# Editing a nanobody against a VirD4 component

The target is a VirD4 component of the type IV secretory pathway from Bacillota, possibly a single domain of it.

Target sequence: MKYNPLAYIRSEKDILKLVNALILNTKGEGEKSSKDFWVKAERLYYCALIGYIWYEAPEEERNFITLLDLINASEAREDDEEYQSPVDILFQQLEEKDPDHFAVKQYRKFKMAAGVICSK

Starting nanobody, numbered sequentially along the chain: QVQLVESVGGLVQPGDSLRLSCAASGPLLLIQITAWFRQVPGKEREFVSHITRDGTTGYADSVEGRFTISRDSAKRTVYLQMNTLAPEDTAAYYCAAKYKRTGSPTDPSLYDSWGQGTLVTVSS

Computed backbone of the complex, before any changes:
Amino acid sequence: MKYNPLAYIRSEKDILKLVNALILNTKGEGEKSSKDFWVKAERLYYCALIGYIWYEAPEEERNFITLLDLINASEAREDDEEYQSPVDILFQQLEEKDPDHFAVKQYRKFKMAAGVICSK
Amino acid sequence: QVQLVESVGGLVQPGDSLRLSCAASGPLLLIQITAWFRQVPGKEREFVSHITRDGTTGYADSVEGRFTISRDSAKRTVYLQMNTLAPEDTAAYYCAAKYKRTGSPTDPSLYDSWGQGTLVTVSS
Repeated sequence: MKYNPLAYIRSEKDILKLVNALILNTKGEGEKSSKDFWVKAERLYYCALIGYIWYEAPEEERNFITLLDLINASEAREDDEEYQSPVDILFQQLEEKDPDHFAVKQYRKFKMAAGVICSK
Repeated sequence: QVQLVESVGGLVQPGDSLRLSCAASGPLLLIQITAWFRQVPGKEREFVSHITRDGTTGYADSVEGRFTISRDSAKRTVYLQMNTLAPEDTAAYYCAAKYKRTGSPTDPSLYDSWGQGTLVTVSS
């Protein structure tokens, strides 16, 4: 029997609830007052990935393993400013298909928030 | 990173058939095109066949009509059915995954992940 919390998503509101639960589990007892910048960006990122999986993934891939695989694939390469991560490419291709897609909107907001943090 | 593992190849006689499989793991949603390439030592990798996420297929002229690419999405596996094998089909066969929808499926430099390769030998 496989546990799959993505199977219980019925709406975009449910995505937000799931992301909040994931952040609490990872931040737990050690969370600090600096959660404005990092937590907001992290929330947007998870919403984008889970939104992508819920809307775009085939049924057999709508699970937590897929989410973890995408998180691991999103590493940036700081030695190449022209480098696009595989996840950047994924969302760029989705944006070309559907610029108003929920996941695209979340990812765009994430990139703006992450850009502010890095541009300091 | 997408990881690709080819099945064991083999030694066969001319006219025989062989089916290769390519099992994929990792962030599978990244894959837009899966392809087979082959390489004889001392030569460049040669395009064999590809299949897109939406199921469109393509073949090199040298294998069209003899080889068939297919996918079992539930098993996350792509197959290459090779019929009527000839000695000139002897090569190391590689499975590859391409993350971009655009760009030629026949250009090996556009592929992001590669299997380790499997040897197919057709005796002469």

All structures and outcomes here are model predictions, and none has been checked by experiment.

## Contacts in CDR1 and CDR3

The first edit, L30Q, replaces a CDR1 leucine that rests against target L70, P86 and L90. For this variant, predicted affinity declines sharply, and the model finds no reliable placement for the binder. Those target residues form a nonpolar patch, where a glutamine amide would probably shed water without finding a hydrogen-bond partner. The starting design remains the current lead.

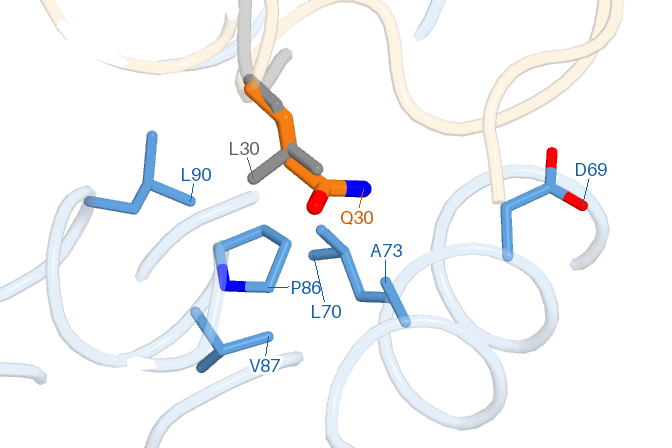
L30Q near target L70, P86 and L90, with the old side chain in gray, the new one in orange and target residues in blue. The close-ups each come from a single predicted structure, whose polar contacts are dashed; the text follows the consensus of the predictions, so the two can differ.

Y99E changes a CDR3 tyrosine that lies against target P86 and hydrogen-bonds through its backbone to target Q93. With this edit, the complex is predicted to form less readily. The backbone bond survives, but the P86 contact goes, and binder P27 leaves target A73. Glutamate is likely a poor substitute for an aromatic face against the proline ring.

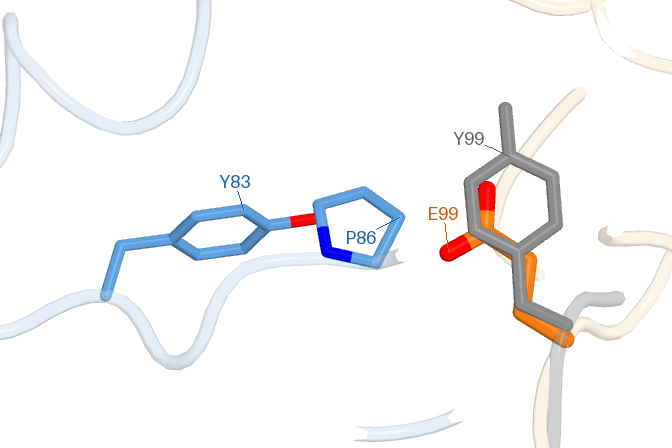
Y99E beside target Y83 and P86.

L30P puts proline in place of the leucine touching target L70, P86 and L90. Built into the current lead, it loosens predicted binding. Proline keeps L70 and P86 but misses L90. New salt bridges, from binder R53 to target E61 and binder R76 to target D69, do not compensate. The loss is milder than with glutamine, suggesting that nonpolar character helps and reach also matters.

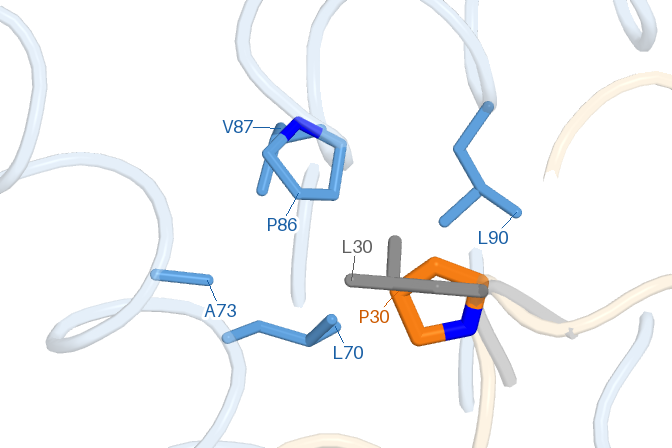
L30P with target L70, P86 and L90.

G26N/K100H alters both loops, at a glycine that grazes target D69 and a lysine that leans on target I89. The predicted result is a loss relative to the current lead. Binder N26 only brushes target D69 and A73, H100 keeps the I89 contact, and the backbones of binder L28 and L29 gain hydrogen bonds to target E61. These contacts do not explain the loss, and neither edit can be blamed individually.

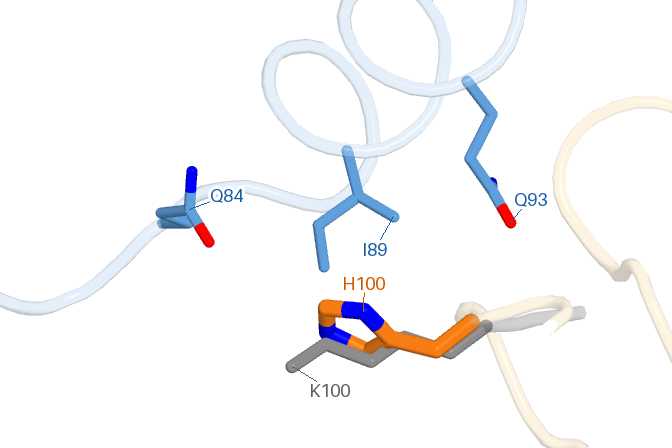
The K100H edit with target Q84, I89 and Q93.

## CDR1 beside target D69 and A73

P27Q replaces the binder proline that sits against helical target residues D69 and A73. It appears to impair predicted binding severely, leaving no trustworthy model of the complex. Proline restricts its own backbone, so it may hold CDR1 in a shape that presents the neighboring leucines to the target, something flexible glutamine would not do.

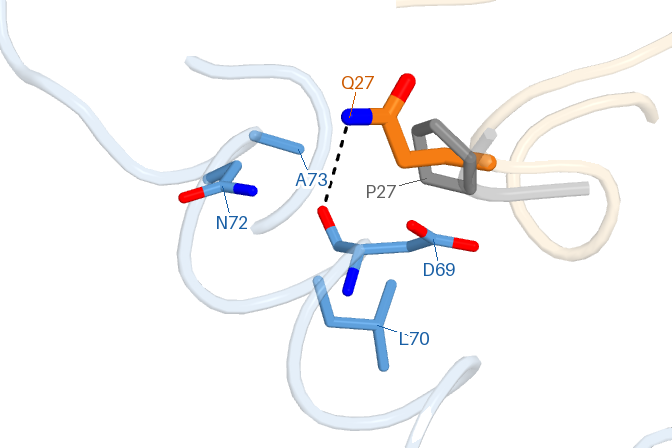
P27Q near target D69, L70, N72 and A73.

P27V tries valine at the same contact with target D69 and A73. In short, the prediction is for worse binding. Valine retains only D69, and in CDR3, binder Y99 and K100 lose their contacts with target P86 and I89. A compact, branched side chain seems a closer match to proline than glutamine is, but the distant losses suggest that the binder sits differently.

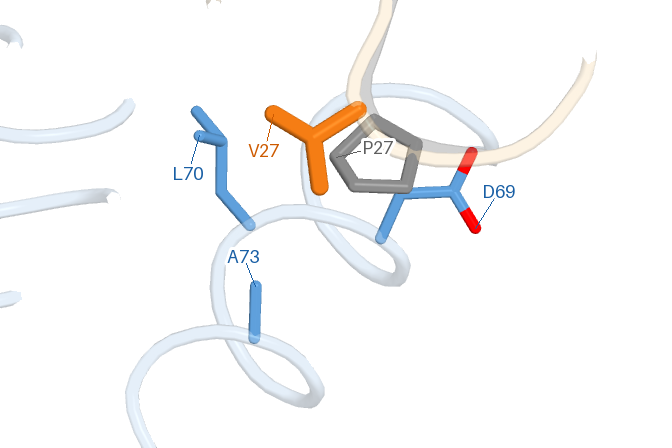
P27V with target D69, L70 and A73.

P27Y swaps that proline, again touching target D69 and A73, for an aromatic ring. For this variant, computed affinity falls steeply, and no dependable binding arrangement emerges. Tyrosine gives up the backbone restraint and is probably too bulky for a position so near the target helix.

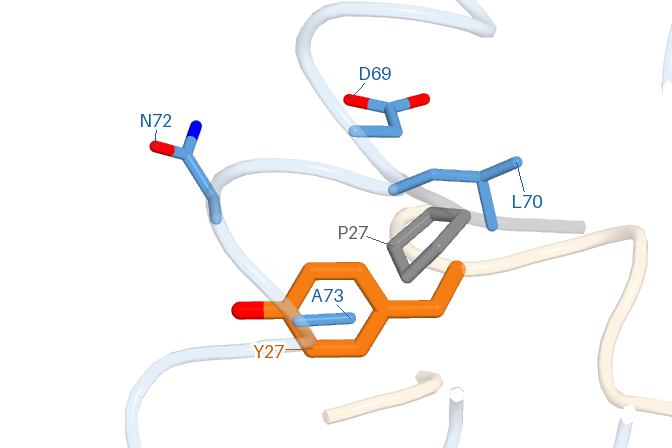
P27Y near target D69, L70, N72 and A73.

G26Y places tyrosine one position earlier, where the binder's glycine only skims target D69. Upon this edit, the complex is predicted to form more readily, and the variant becomes the current lead. The ring settles against target A73, binder P27 moves from A73 to target T66, and the backbones of binder L28 and L29 hydrogen-bond to target E61. Those bonds also appeared in G26N/K100H, so the ring covering the small, nonpolar alanine may be the more telling change.

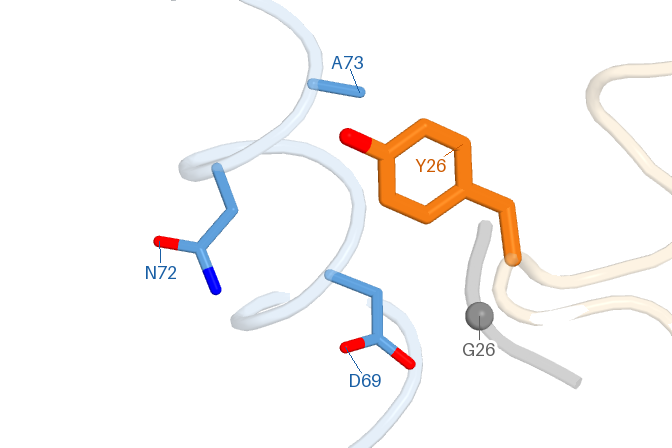
G26Y with target D69, N72 and A73.

## CDR3 around target I89 and Q93

K100R changes a binder lysine that, in the current lead, makes only glancing contact with target I89 and Q93. Introduced into that design, it tightens predicted binding and is carried forward with G26Y. Arginine lies along both residues and hydrogen-bonds to Q84 in a target loop. Binder Y26 also gains contact with target D69, while binder Y99 loses its backbone bond to Q93. The charge is unchanged, so the benefit probably comes from arginine's reach and its broad, hydrogen-bonding tip.

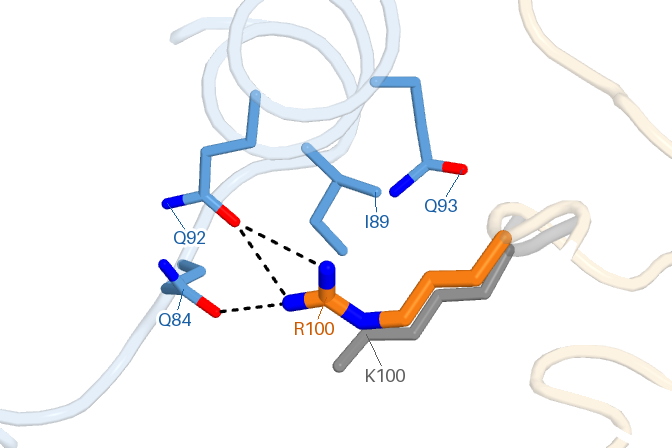
K100R with target Q84, I89, Q92 and Q93.

R101Y replaces a binder arginine whose steady contact is a backbone hydrogen bond to target Q93. Here the predicted result is rough parity with the current lead, and the edit is not kept. Tyrosine preserves that bond, lies against target Q93, E96 and K97, and hydrogen-bonds to E96. The extra contacts bring no clear gain, perhaps because these polar residues are just as well satisfied by water.

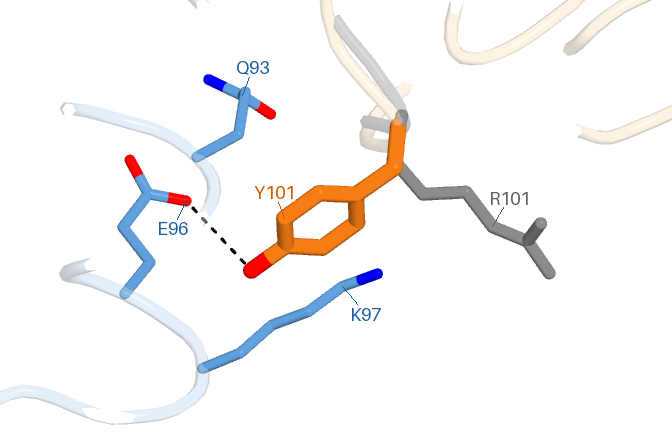
R101Y with target Q93, E96 and K97.

## CDR1 between target Y52 and L90

P27R/L29P edits two binder residues. The proline now touches target E61, T66 and D69, while the leucine nestles among target Y52, A57, E61 and L90 and bonds through its backbone to E61. The pair appears to impair predicted binding heavily, with no credible complex modelled. Either edit could be responsible: position 27 loses its rigid ring, and proline at 29 has no backbone NH to offer E61.

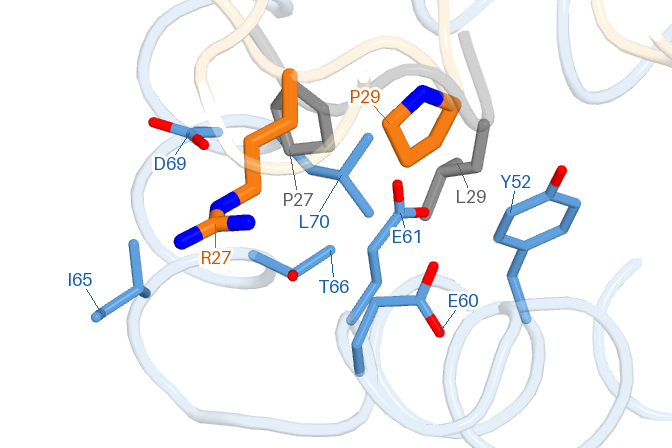
P27R/L29P with target Y52, E61, T66, D69 and L70.

L29Y alone enlarges the binder leucine that contacts target Y52, A57, E61 and L90. The short version is that binding is expected to be much worse. The model cannot settle on a position for the binder. The recess around this leucine probably has too little room for a rigid ring and its hydroxyl.

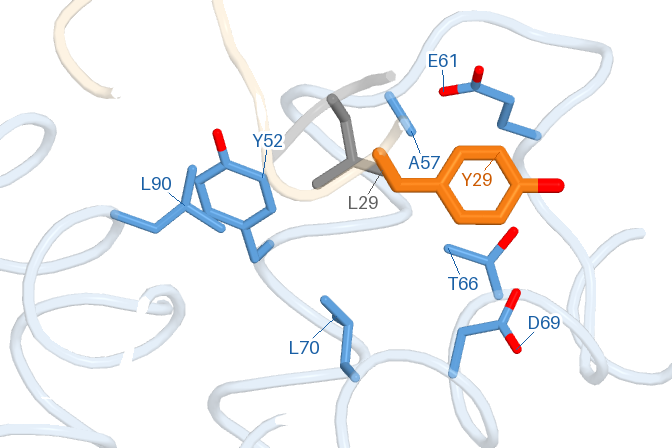
L29Y with target Y52, A57, E61, L70 and L90.

L30D puts aspartate in place of the binder leucine that now covers target L70, P86, V87 and L90. For this variant, predicted affinity drops markedly, and the binding geometry becomes unreliable. Burying a short, charged side chain in a nonpolar patch should be costly, in line with the result for L30Q.

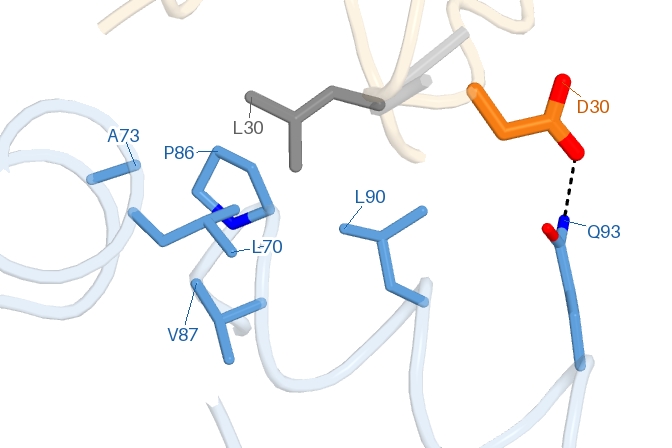
L30D with target L70, P86, V87 and L90.

L29Q exchanges the binder leucine beside target Y52, A57, E61 and L90 for a polar residue of similar size. With glutamine, the complex is predicted to form far less readily, and no convincing arrangement is found. Taken with L29Y, this suggests that the site needs both modest size and a hydrocarbon surface.

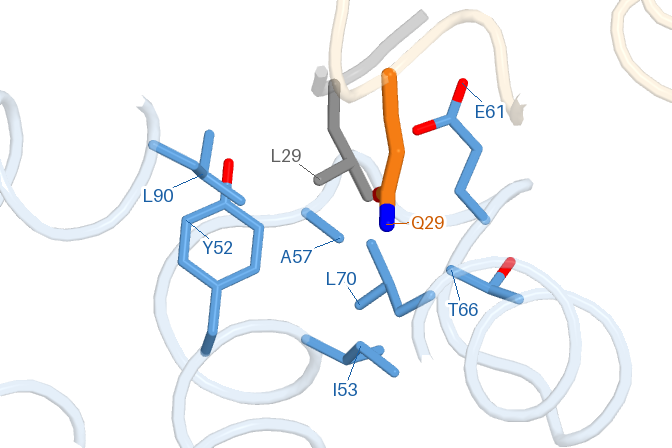
L29Q with target Y52, I53, A57, L70 and L90.

P27K brings a positive charge to the binder position touching target E61, T66 and D69. Placed in the current lead, it greatly loosens predicted binding. Lysine contacts target I65 and D69 and makes a backbone hydrogen bond to D69, but forms no salt bridge. Binder L28 and L29 both lose their backbone bonds to target E61, which fits the idea that proline sets the loop's shape.

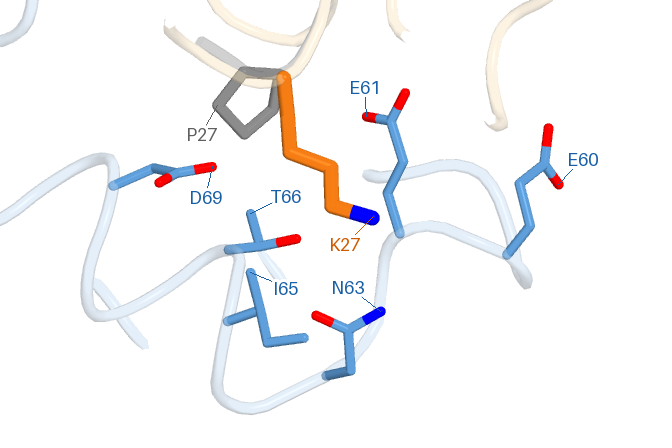
P27K with target E61, I65, T66 and D69.

## The edge of CDR3 and the middle of CDR1

T102V replaces a CDR3 threonine that only just reaches target Q93. Predicted binding comes out about level with the current lead, which stays as it is. Valine makes no lasting contact with the target, so this position probably lies too far out for exchanging a hydroxyl for a methyl to matter.

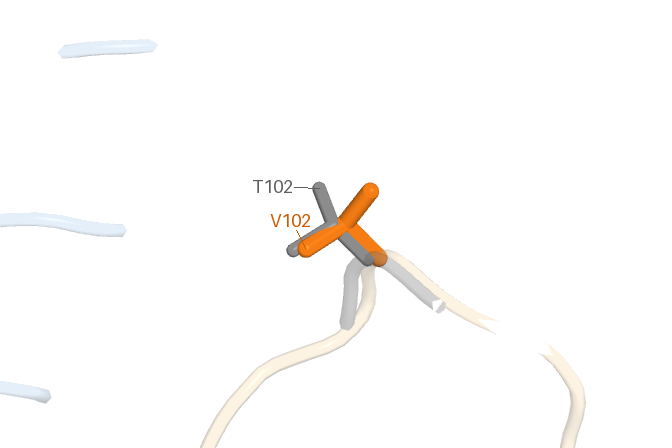
T102V, with no target residue close enough to be drawn.

L28S/L29I changes adjacent binder leucines that both hydrogen-bond through their backbones to target E61; the second also touches target Y52, A57 and L90. The pair appears to improve predicted binding and joins G26Y/K100R in the current lead. Both backbone bonds remain, and serine adds a side-chain hydrogen bond to E61. Isoleucine keeps Y52 and A57 and trades L90 for target L70. Elsewhere, binder Y26 shifts from target D69 toward P86, and binder Y99 regains its bond to target Q93. A hydroxyl beside a carboxylate and a reshaped nonpolar contact are both plausible benefits, but neither edit is tested alone.

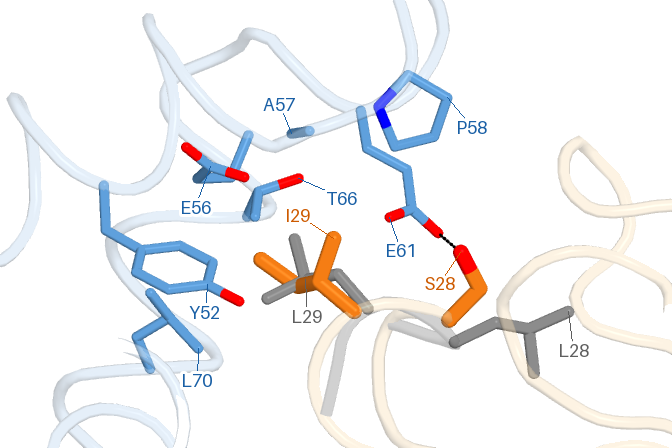
L28S/L29I with target Y52, A57, E61 and L70.

S28I/L30T replaces that serine, hydrogen-bonded to target E61, and the binder leucine covering target L70, P86, V87 and L90. In brief, much worse binding is expected. Isoleucine touches E61 without either hydrogen bond, threonine reaches only P86, and binder Y26 comes off target A73 and P86. The edits cannot be separated, though the uncovered nonpolar patch echoes the other losses at position 30.

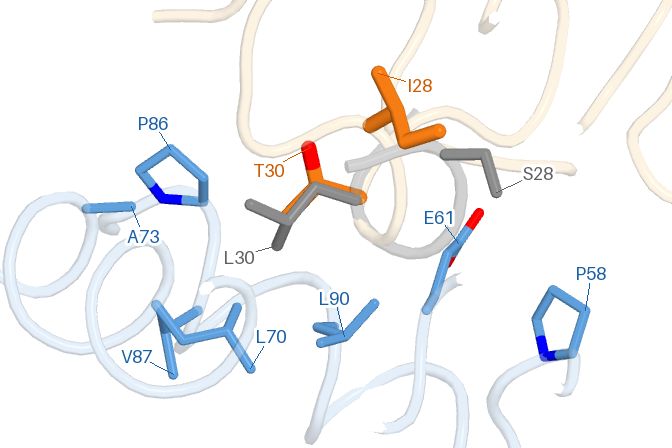
S28I/L30T with target E61, L70, P86, V87 and L90.

## The resulting complex

The best design overall carries G26Y/L28S/L29I/K100R. It is predicted to bind far better than the starting nanobody, and its interface is modelled with confidence.

Final sequence: QVQLVESVGGLVQPGDSLRLSCAASYPSILIQITAWFRQVPGKEREFVSHITRDGTTGYADSVEGRFTISRDSAKRTVYLQMNTLAPEDTAAYYCAAKYRRTGSPTDPSLYDSWGQGTLVTVSS

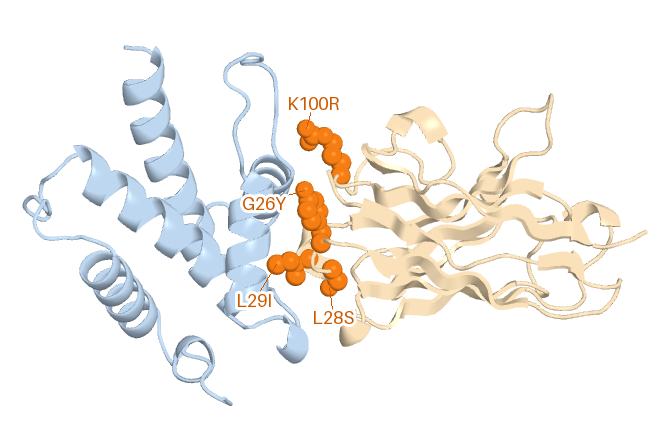
The whole final complex, with the target in pale blue, the binder in pale orange and side chains that differ from the start as orange spheres.

## What this target wants

The predictions favor an interface carried by binder CDR1. Position 27 wants proline against target T66 and D69, as every replacement tried fares worse. Position 29 wants a medium aliphatic side chain, leucine or isoleucine, beside target Y52 and A57. Position 30 wants leucine across target L70, P86, V87 and L90. Around this core, the models favor tyrosine at 26 over target A73, and backbone hydrogen bonds from 28 and 29 to target E61. Serine at 28 adds another bond there, though it is favored only as part of a pair with I29.

In CDR3, the predictions favor tyrosine at 99 against target P86 and arginine at 100 spanning target I89 and Q84. Positions 101 and 102 each tolerate the one change tried. Binder Q32, R53 and R76 also contact target Q93, Y52 and D69 respectively, but their importance is untested.

The models argue against polar or charged side chains at binder positions 29 and 30, an aromatic ring at 29, a shorter residue at 30, glutamate at 99 and any loss of P27. Added salt bridges at the rim are not predicted to make up for a weakened nonpolar core.